# Mutating a minibinder against an Actinoplanes TLP18.3 family protein

The target is the TLP18.3, Psb32 and MOLO-1 founding protein of phosphatase from Actinoplanes, or possibly one domain of it.

Target sequence: MTVGDVTPLEQPVDSPFSTRQLLRLDEALRVADRVTGLNFSIYLGPLEDPSRESAEKLHAQTRDPRRAVLIAVSPEQRKLEIITGSDARKRISDRDAKLAGLSMAASFGGGDLAGGLMIGIDQLASHAGRA

Starting binder sequence: MEELEEFELEEFEEEGFRIIKAKAPKSRFKEALERLMKFMREADRFIIFVYEKGGNVFIYLYVFRRR

The predicted pose of the binder on its target:
Amino acid sequence: MTVGDVTPLEQPVDSPFSTRQLLRLDEALRVADRVTGLNFSIYLGPLEDPSRESAEKLHAQTRDPRRAVLIAVSPEQRKLEIITGSDARKRISDRDAKLAGLSMAASFGGGDLAGGLMIGIDQLASHAGRA
Amino acid sequence: MEELEEFELEEFEEEGFRIIKAKAPKSRFKEALERLMKFMREADRFIIFVYEKGGNVFIYLYVFRRR
Repeated sequence: MTVGDVTPLEQPVDSPFSTRQLLRLDEALRVADRVTGLNFSIYLGPLEDPSRESAEKLHAQTRDPRRAVLIAVSPEQRKLEIITGSDARKRISDRDAKLAGLSMAASFGGGDLAGGLMIGIDQLASHAGRA
Repeated sequence: MEELEEFELEEFEEEGFRIIKAKAPKSRFKEALERLMKFMREADRFIIFVYEKGGNVFIYLYVFRRR
């Protein structure tokens, strides 16, 4: 028996998404941005309580927070926050965001994280309309 | 070139994505996330994935390279 662990290479990134799912999400985000003139992004990971404040802090660090829409999801905590900047919320009401969130949560509960995100992006962009 | 302050950052490209990976002790999660925020500020949109394992946090920032 020899020293065991100095040579094991760690595996590639343990992304919850396949490369094809990432490409589809990238396309969905890009189309939404171009149509609406807003900036859609995704955070997937733990959110400190209160999760809304944590998501707002992340959103504030984006390039252009006024036009930014951040979808922050923590599947393990069963938390979903949709943060819209000041200009974005003129286009996407709190009610619109809640409805999109419910649609996403339904898909997440069925085990379809990528599909849920694409549905949410599409619905939010639809509510925002063309720039 | 220079040493990172206990944050290991790797940048690479896969399938047209620019990927920034960060590893840090869990106790320094906020500092690690703040280091990545400058990349977030340079991108119009991004996907960020964070998970915790063995006292460490791992952060994967995917930014689009179509510019």

All structures and outcomes here come from computing and comparing predicted complexes, not from measurement.

## Design 1: Y51F

Y51F is flagged by the prediction as probably tighter than the starting binder, our first baseline. On the binder's third strand, Tyr51 only grazes target Asp14, whereas Phe51 rests against target Val13. Dropping the hydroxyl may suit that nonpolar neighbor, at least in this sequence context. This design becomes the baseline.

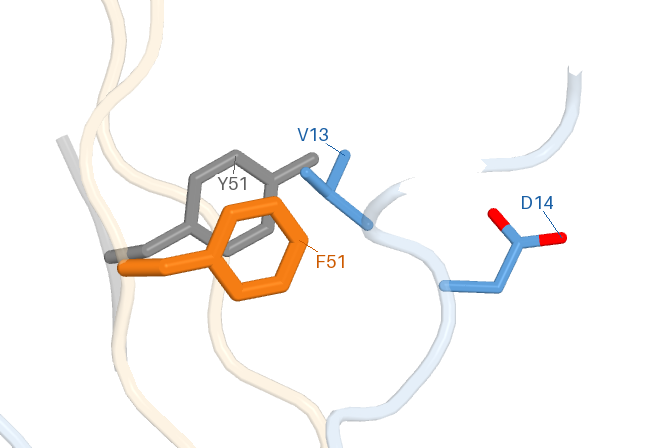
Y51F near target Val13 and Asp14, with the old side chain in gray, the new one in orange and target residues in blue. Here and below, any dashes link polar atoms that lie close in one sampled model; a bond that most other predictions lack is treated as absent in the text.

## Design 2: M37Y+F49Y

In a word, the prediction for M37Y+F49Y is better. In the binder's helix, Tyr37 lies against target Gln61 as methionine did, and binder Met40 now joins it. On the third strand, Tyr49 keeps target Ser15, Pro16 and Leu44 but gives up target Phe17 and Leu22.

Elsewhere, binder Glu15 leaves target Thr19, and binder Phe17 leaves target Asp26. Fuller packing around Gln61 may outweigh these losses, though this design alone cannot divide the credit. Both mutations carry forward.

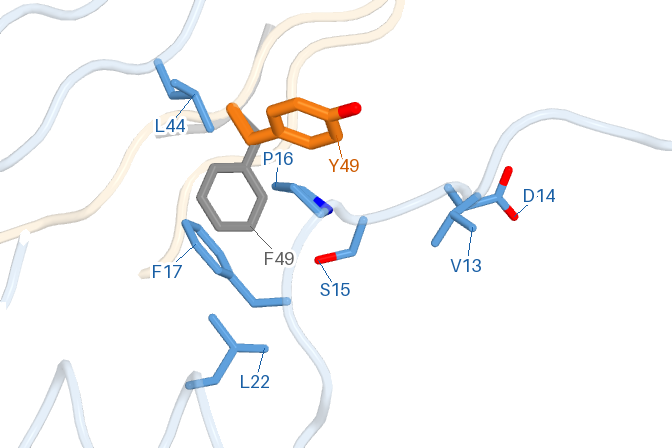
F49Y among target residues including Ser15, Pro16, Phe17, Leu22 and Leu44.

## Design 3: Y37M

The modeled complex suggests that Y37M loosens binding relative to the baseline. Met37 still meets target Gln61, but binder Met40 no longer does, and binder Phe51 loses its current partner, target Asp14. This reversal isolates position 37, where the broad aromatic ring plausibly helps seat the helix on the target. Tyr37 stays.

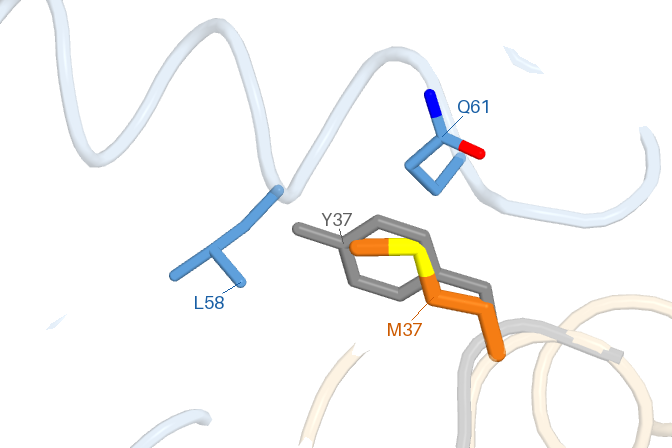
Y37M beside target Leu58 and Gln61.

## Design 4: K30R+K53Q

Once K30R+K53Q is made, the predicted interaction stays at the baseline level. Arg30 in the binder's helix keeps the positive charge and lysine's salt bridge to target Glu48. On the third strand, Gln53 gives up only glancing contacts with target Gln11 and Asp14. Neither mutation is kept.

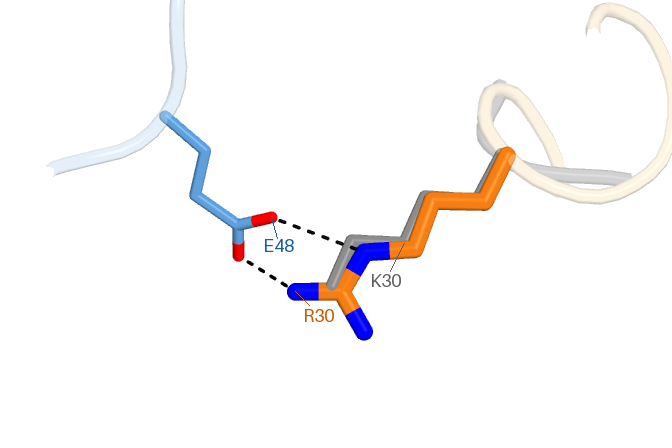
K30R beside target Glu48.

## Design 5: Y37H+Y60R

The binder with Y37H+Y60R is expected to bind about as avidly as the baseline. His37 keeps a ring against target Gln61 and adds a hydrogen bond to it. On the fourth strand, Arg60 replaces tyrosine's packing against target Asp14 with a salt bridge, and binder Arg45 no longer holds its charge near target Arg30. These changes look favorable, so the contacts leave the lack of gain unexplained. The baseline stands.

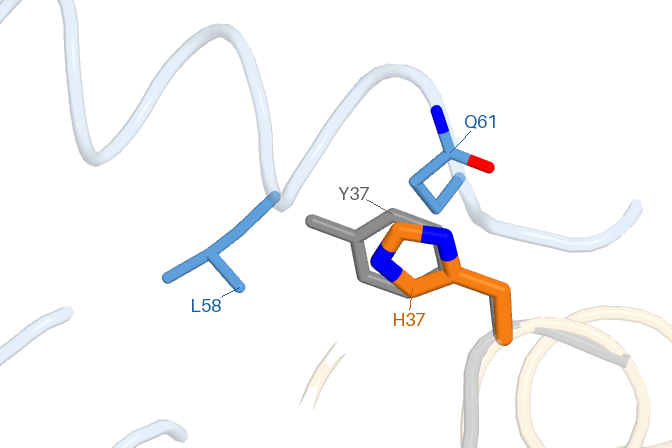
Y37H beside target Leu58 and Gln61.

## Design 6: L33F+K53W

L33F+K53W is flagged as probably indistinguishable from the baseline in predicted binding. Helix residue Phe33 retains leucine's contact with target Leu58 and also reaches target Tyr43. Trp53 leans on target Glu10 instead of brushing Gln11 and Asp14, while binder Phe51 loses target Asp14. The extra bulk brings no net benefit and is left out.

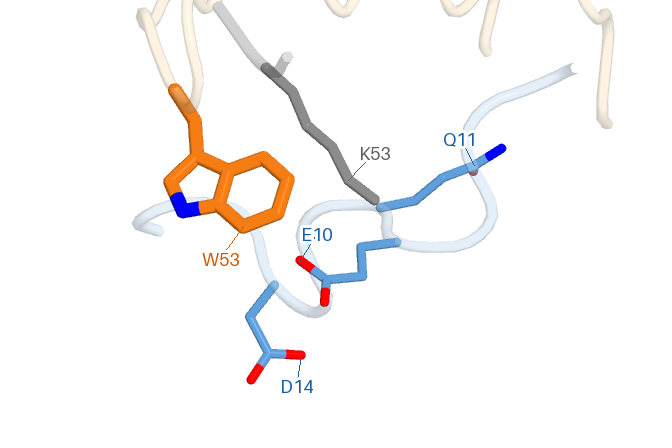
K53W near target Glu10, Gln11 and Asp14.

## Design 7: F29A+E42K

One word sums up the computed effect of F29A+E42K: neutral. Both sites lie in the binder's helix. Alanine removes the ring that rested on target Pro46, and Lys42 only skims target Arg63, with which Glu42 made a backbone hydrogen bond. A new salt bridge from binder Lys53 to target Asp14 may compensate. Neither mutation carries forward.

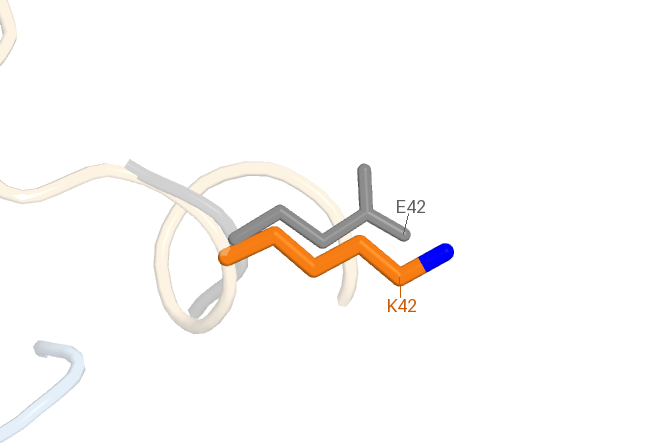
E42K, with no target residue near enough to draw.

## Design 8: I48L

The modeled complex suggests that I48L leaves binding much as in the baseline. Either third-strand residue lies against target Tyr43 and forms backbone hydrogen bonds with target Ile42 and Leu44, a pairing that a similar side chain can readily preserve. Binder Arg45 also gains packing with target Asp33, and its charge is no longer close to target Arg30. Ile48 stays.

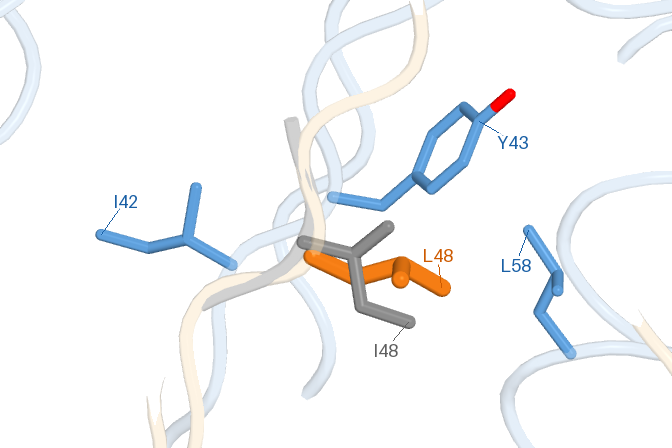
I48L among target Ile42, Tyr43 and Leu58.

## Design 9: K30E+K53I

With K30E+K53I in place, the interaction is predicted to hold steady. Reversing the charge at binder position 30 moves its salt bridge from target Glu48 to target Lys57, so either charge seems able to find a partner. Ile53 trades faint contacts with target Gln11 and Asp14 for a faint one with Val13. The baseline is unchanged.

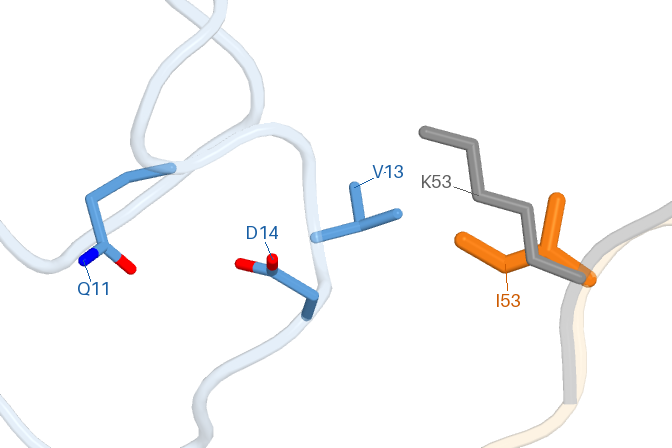
K53I near target Gln11, Val13 and Asp14.

## Design 10: F51Y

The binder with F51Y is expected to bind as avidly as the baseline. Phe51 here rests against target Asp14, while Tyr51 just reaches target Val13. Undoing the first mutation thus has no clear cost, which suggests that phenylalanine's advantage depends on the surrounding sequence. Phe51 is retained.

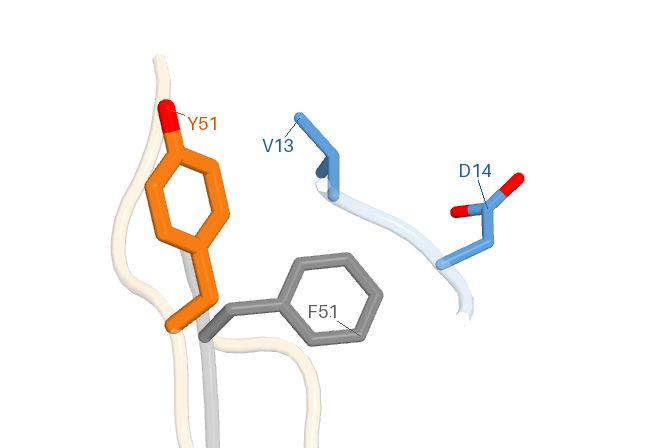
F51Y near target Val13 and Asp14.

## Design 11: G54D

The prediction flags G54D as probably no different from the baseline. This binder loop position makes no lasting contact with the target as glycine or aspartate, so the added charge apparently has nothing to engage. Gly54 stays.

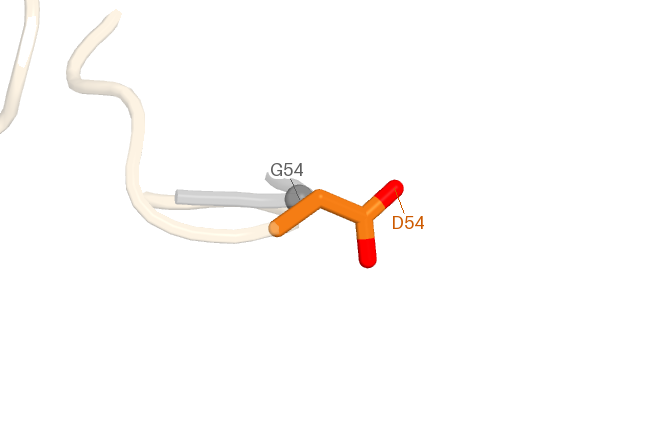
G54D, with no target residue in drawing range.

## Design 12: F17I+D44R

Summed up in a word, F17I+D44R is predicted to be better. On the binder's second strand, Phe17 touches only target Leu23, whereas Ile17 fits against both Leu22 and Leu23. In a binder loop, Asp44's salt bridge to target Arg63 gives way to Arg44 lying against that same residue, despite their like charges.

The branched isoleucine may fit the leucine pair more closely, and arginines can stack their flat ends, but neither mutation is tested alone. Both enter the new baseline.

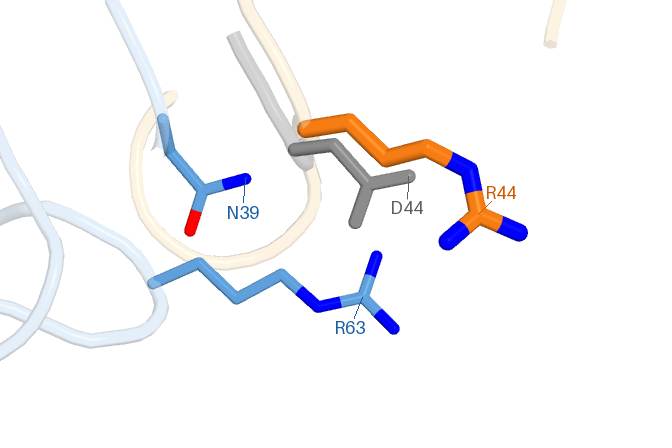
D44R beside target Asn39 and Arg63.

## Design 13: E3I

Modeling suggests that E3I does not change binding relative to the new baseline. Neither side chain engages the target from this loop near the binder's N-terminus. Binder Phe46 loses touch with target Leu70, at no evident cost. Glu3 stays.

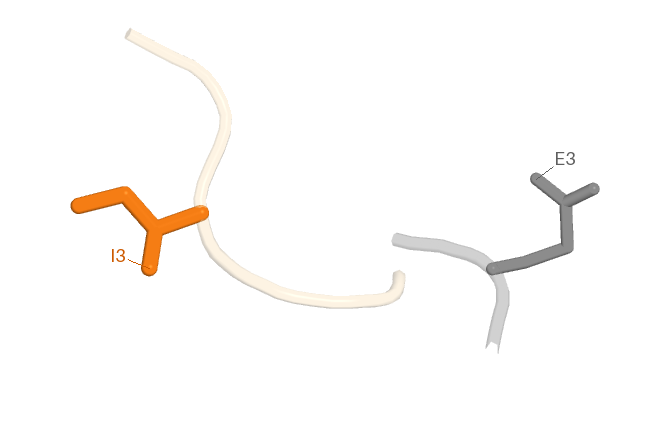
E3I, with the old binder overlaid on the new pose and no target residue close enough to draw.

## Design 14: L36M

Once L36M is made, the computed interaction is preserved. Neither residue at this helix position holds a contact with the target. Binder Phe29, Phe46 and Val50 lose target Pro46, Leu70 and Gly45, respectively, which suggests that those contacts are dispensable. Leu36 is kept.

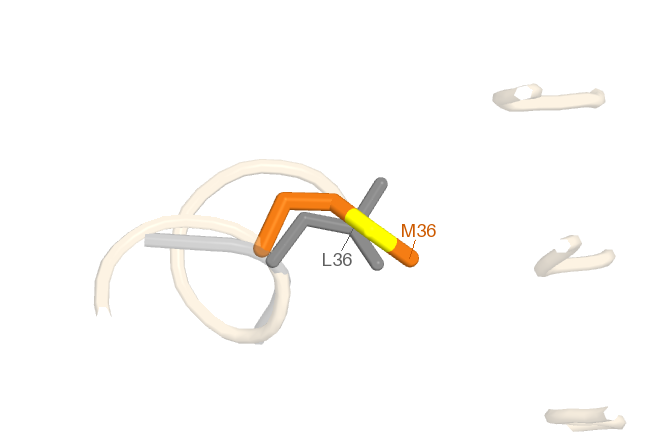
L36M, with no target residue near enough to show.

## Design 15: F39Y

The binder with F39Y is predicted to hold the target as firmly as the baseline does. This helix position has no stable target contact before or after, so the new hydroxyl presumably finds no partner there. Phe39 stays.

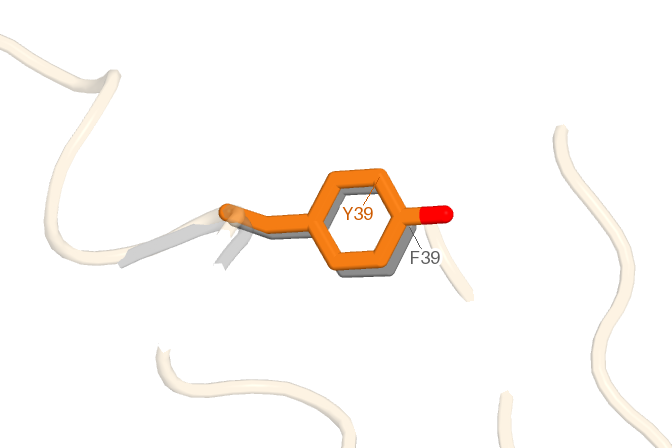
F39Y, with no target residue within drawing distance.

## Design 16: L33E+R66N

L33E+R66N is flagged by the prediction as probably looser than the baseline. In the binder's helix, Glu33 abandons leucine's contact with target Leu58. In the terminal loop, Asn66 removes a positive charge near target Arg30 and forms no lasting contact. Binder Phe29 and Val50 also lose target Pro46 and Gly45, but L36M tolerates those same losses.

Since easing repulsion ought to help, the likelier cause is a charge replacing hydrophobic Leu33, though the pair cannot prove it. Both mutations are dropped.

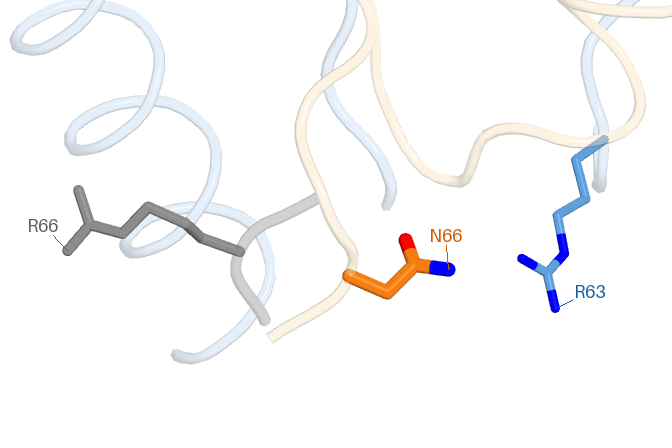
R66N near target Arg63, with the old binder overlaid on the new pose.

## Design 17: L36M+F39Y

The one-word prediction for L36M+F39Y is neutral. Both helix positions remain without stable target contacts, and binder Phe29 and Val50 again release target Pro46 and Gly45. Two individually neutral mutations add nothing together, and the baseline stands.

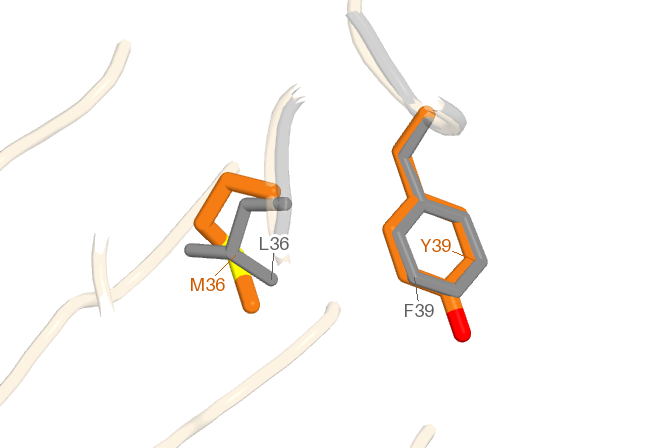
L36M+F39Y, with no target residue close enough to draw.

## Design 18: E5N

The modeled complex suggests that E5N leaves binding at the baseline level. Neither glutamate nor asparagine settles against the target from this binder loop, so the charge probably matters little. Glu5 stays.

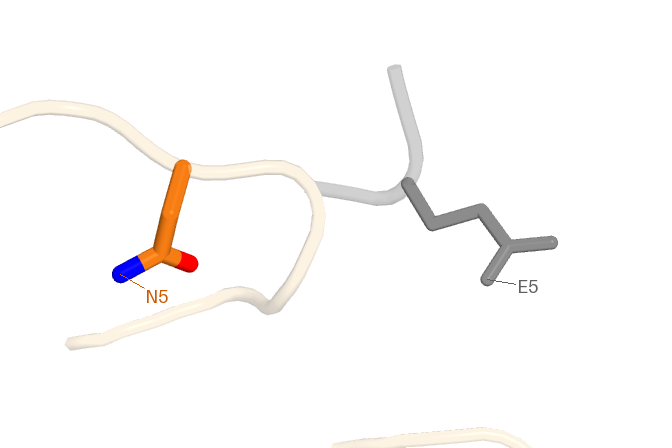
E5N, with the old binder overlaid on the new pose and no target residue in drawing range.

## The resulting binder: F17I+M37Y+D44R+F49Y+Y51F

Design 12 is the best overall, and it is predicted to be far better than the starting binder, with a confidently modeled interface.

Final sequence: MEELEEFELEEFEEEGIRIIKAKAPKSRFKEALERLYKFMREARRFIIYVFEKGGNVFIYLYVFRRR

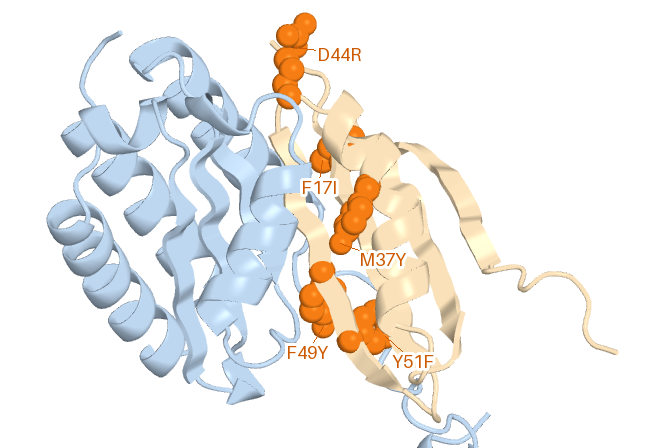
The whole final complex, with the target in pale blue, the binder in pale orange and side chains that differ from the start as orange spheres.

## What this target wants from a binder

The predictions favor a binder strand that pairs with the target's own, with binder Phe46, Ile48 and Val50 making backbone hydrogen bonds along target Ser41 to Leu44. Position 48 accepts leucine as well as isoleucine. Alongside, binder Ile17, Ile47, Tyr62 and Phe64 cover the leucine-rich target helix from Leu22 to Leu29, and binder Arg45 forms a salt bridge with target Asp33. Most of these positions are never varied, so their roles are inferred from contacts.

On the binder's helix, the models favor a hydrophobic residue at 33 against target Leu58 and a ring at 37 against target Gln61, where tyrosine outperforms methionine. Aromatic residues at binder positions 49, 51 and 60 line the target loop from Val13 to Pro16, although Tyr49 has no separately shown benefit and Phe51's depends on context. Ile17 and Arg44 are favored as a pair.

The predictions argue against returning to Met37 and, less certainly, against a negative charge at 33. They show no gain from the mutations at binder positions 3, 5, 36, 39 and 54, which lack stable target contacts, or from those at 30 and 53. An added salt bridge or hydrogen bond does not by itself ensure tighter predicted binding.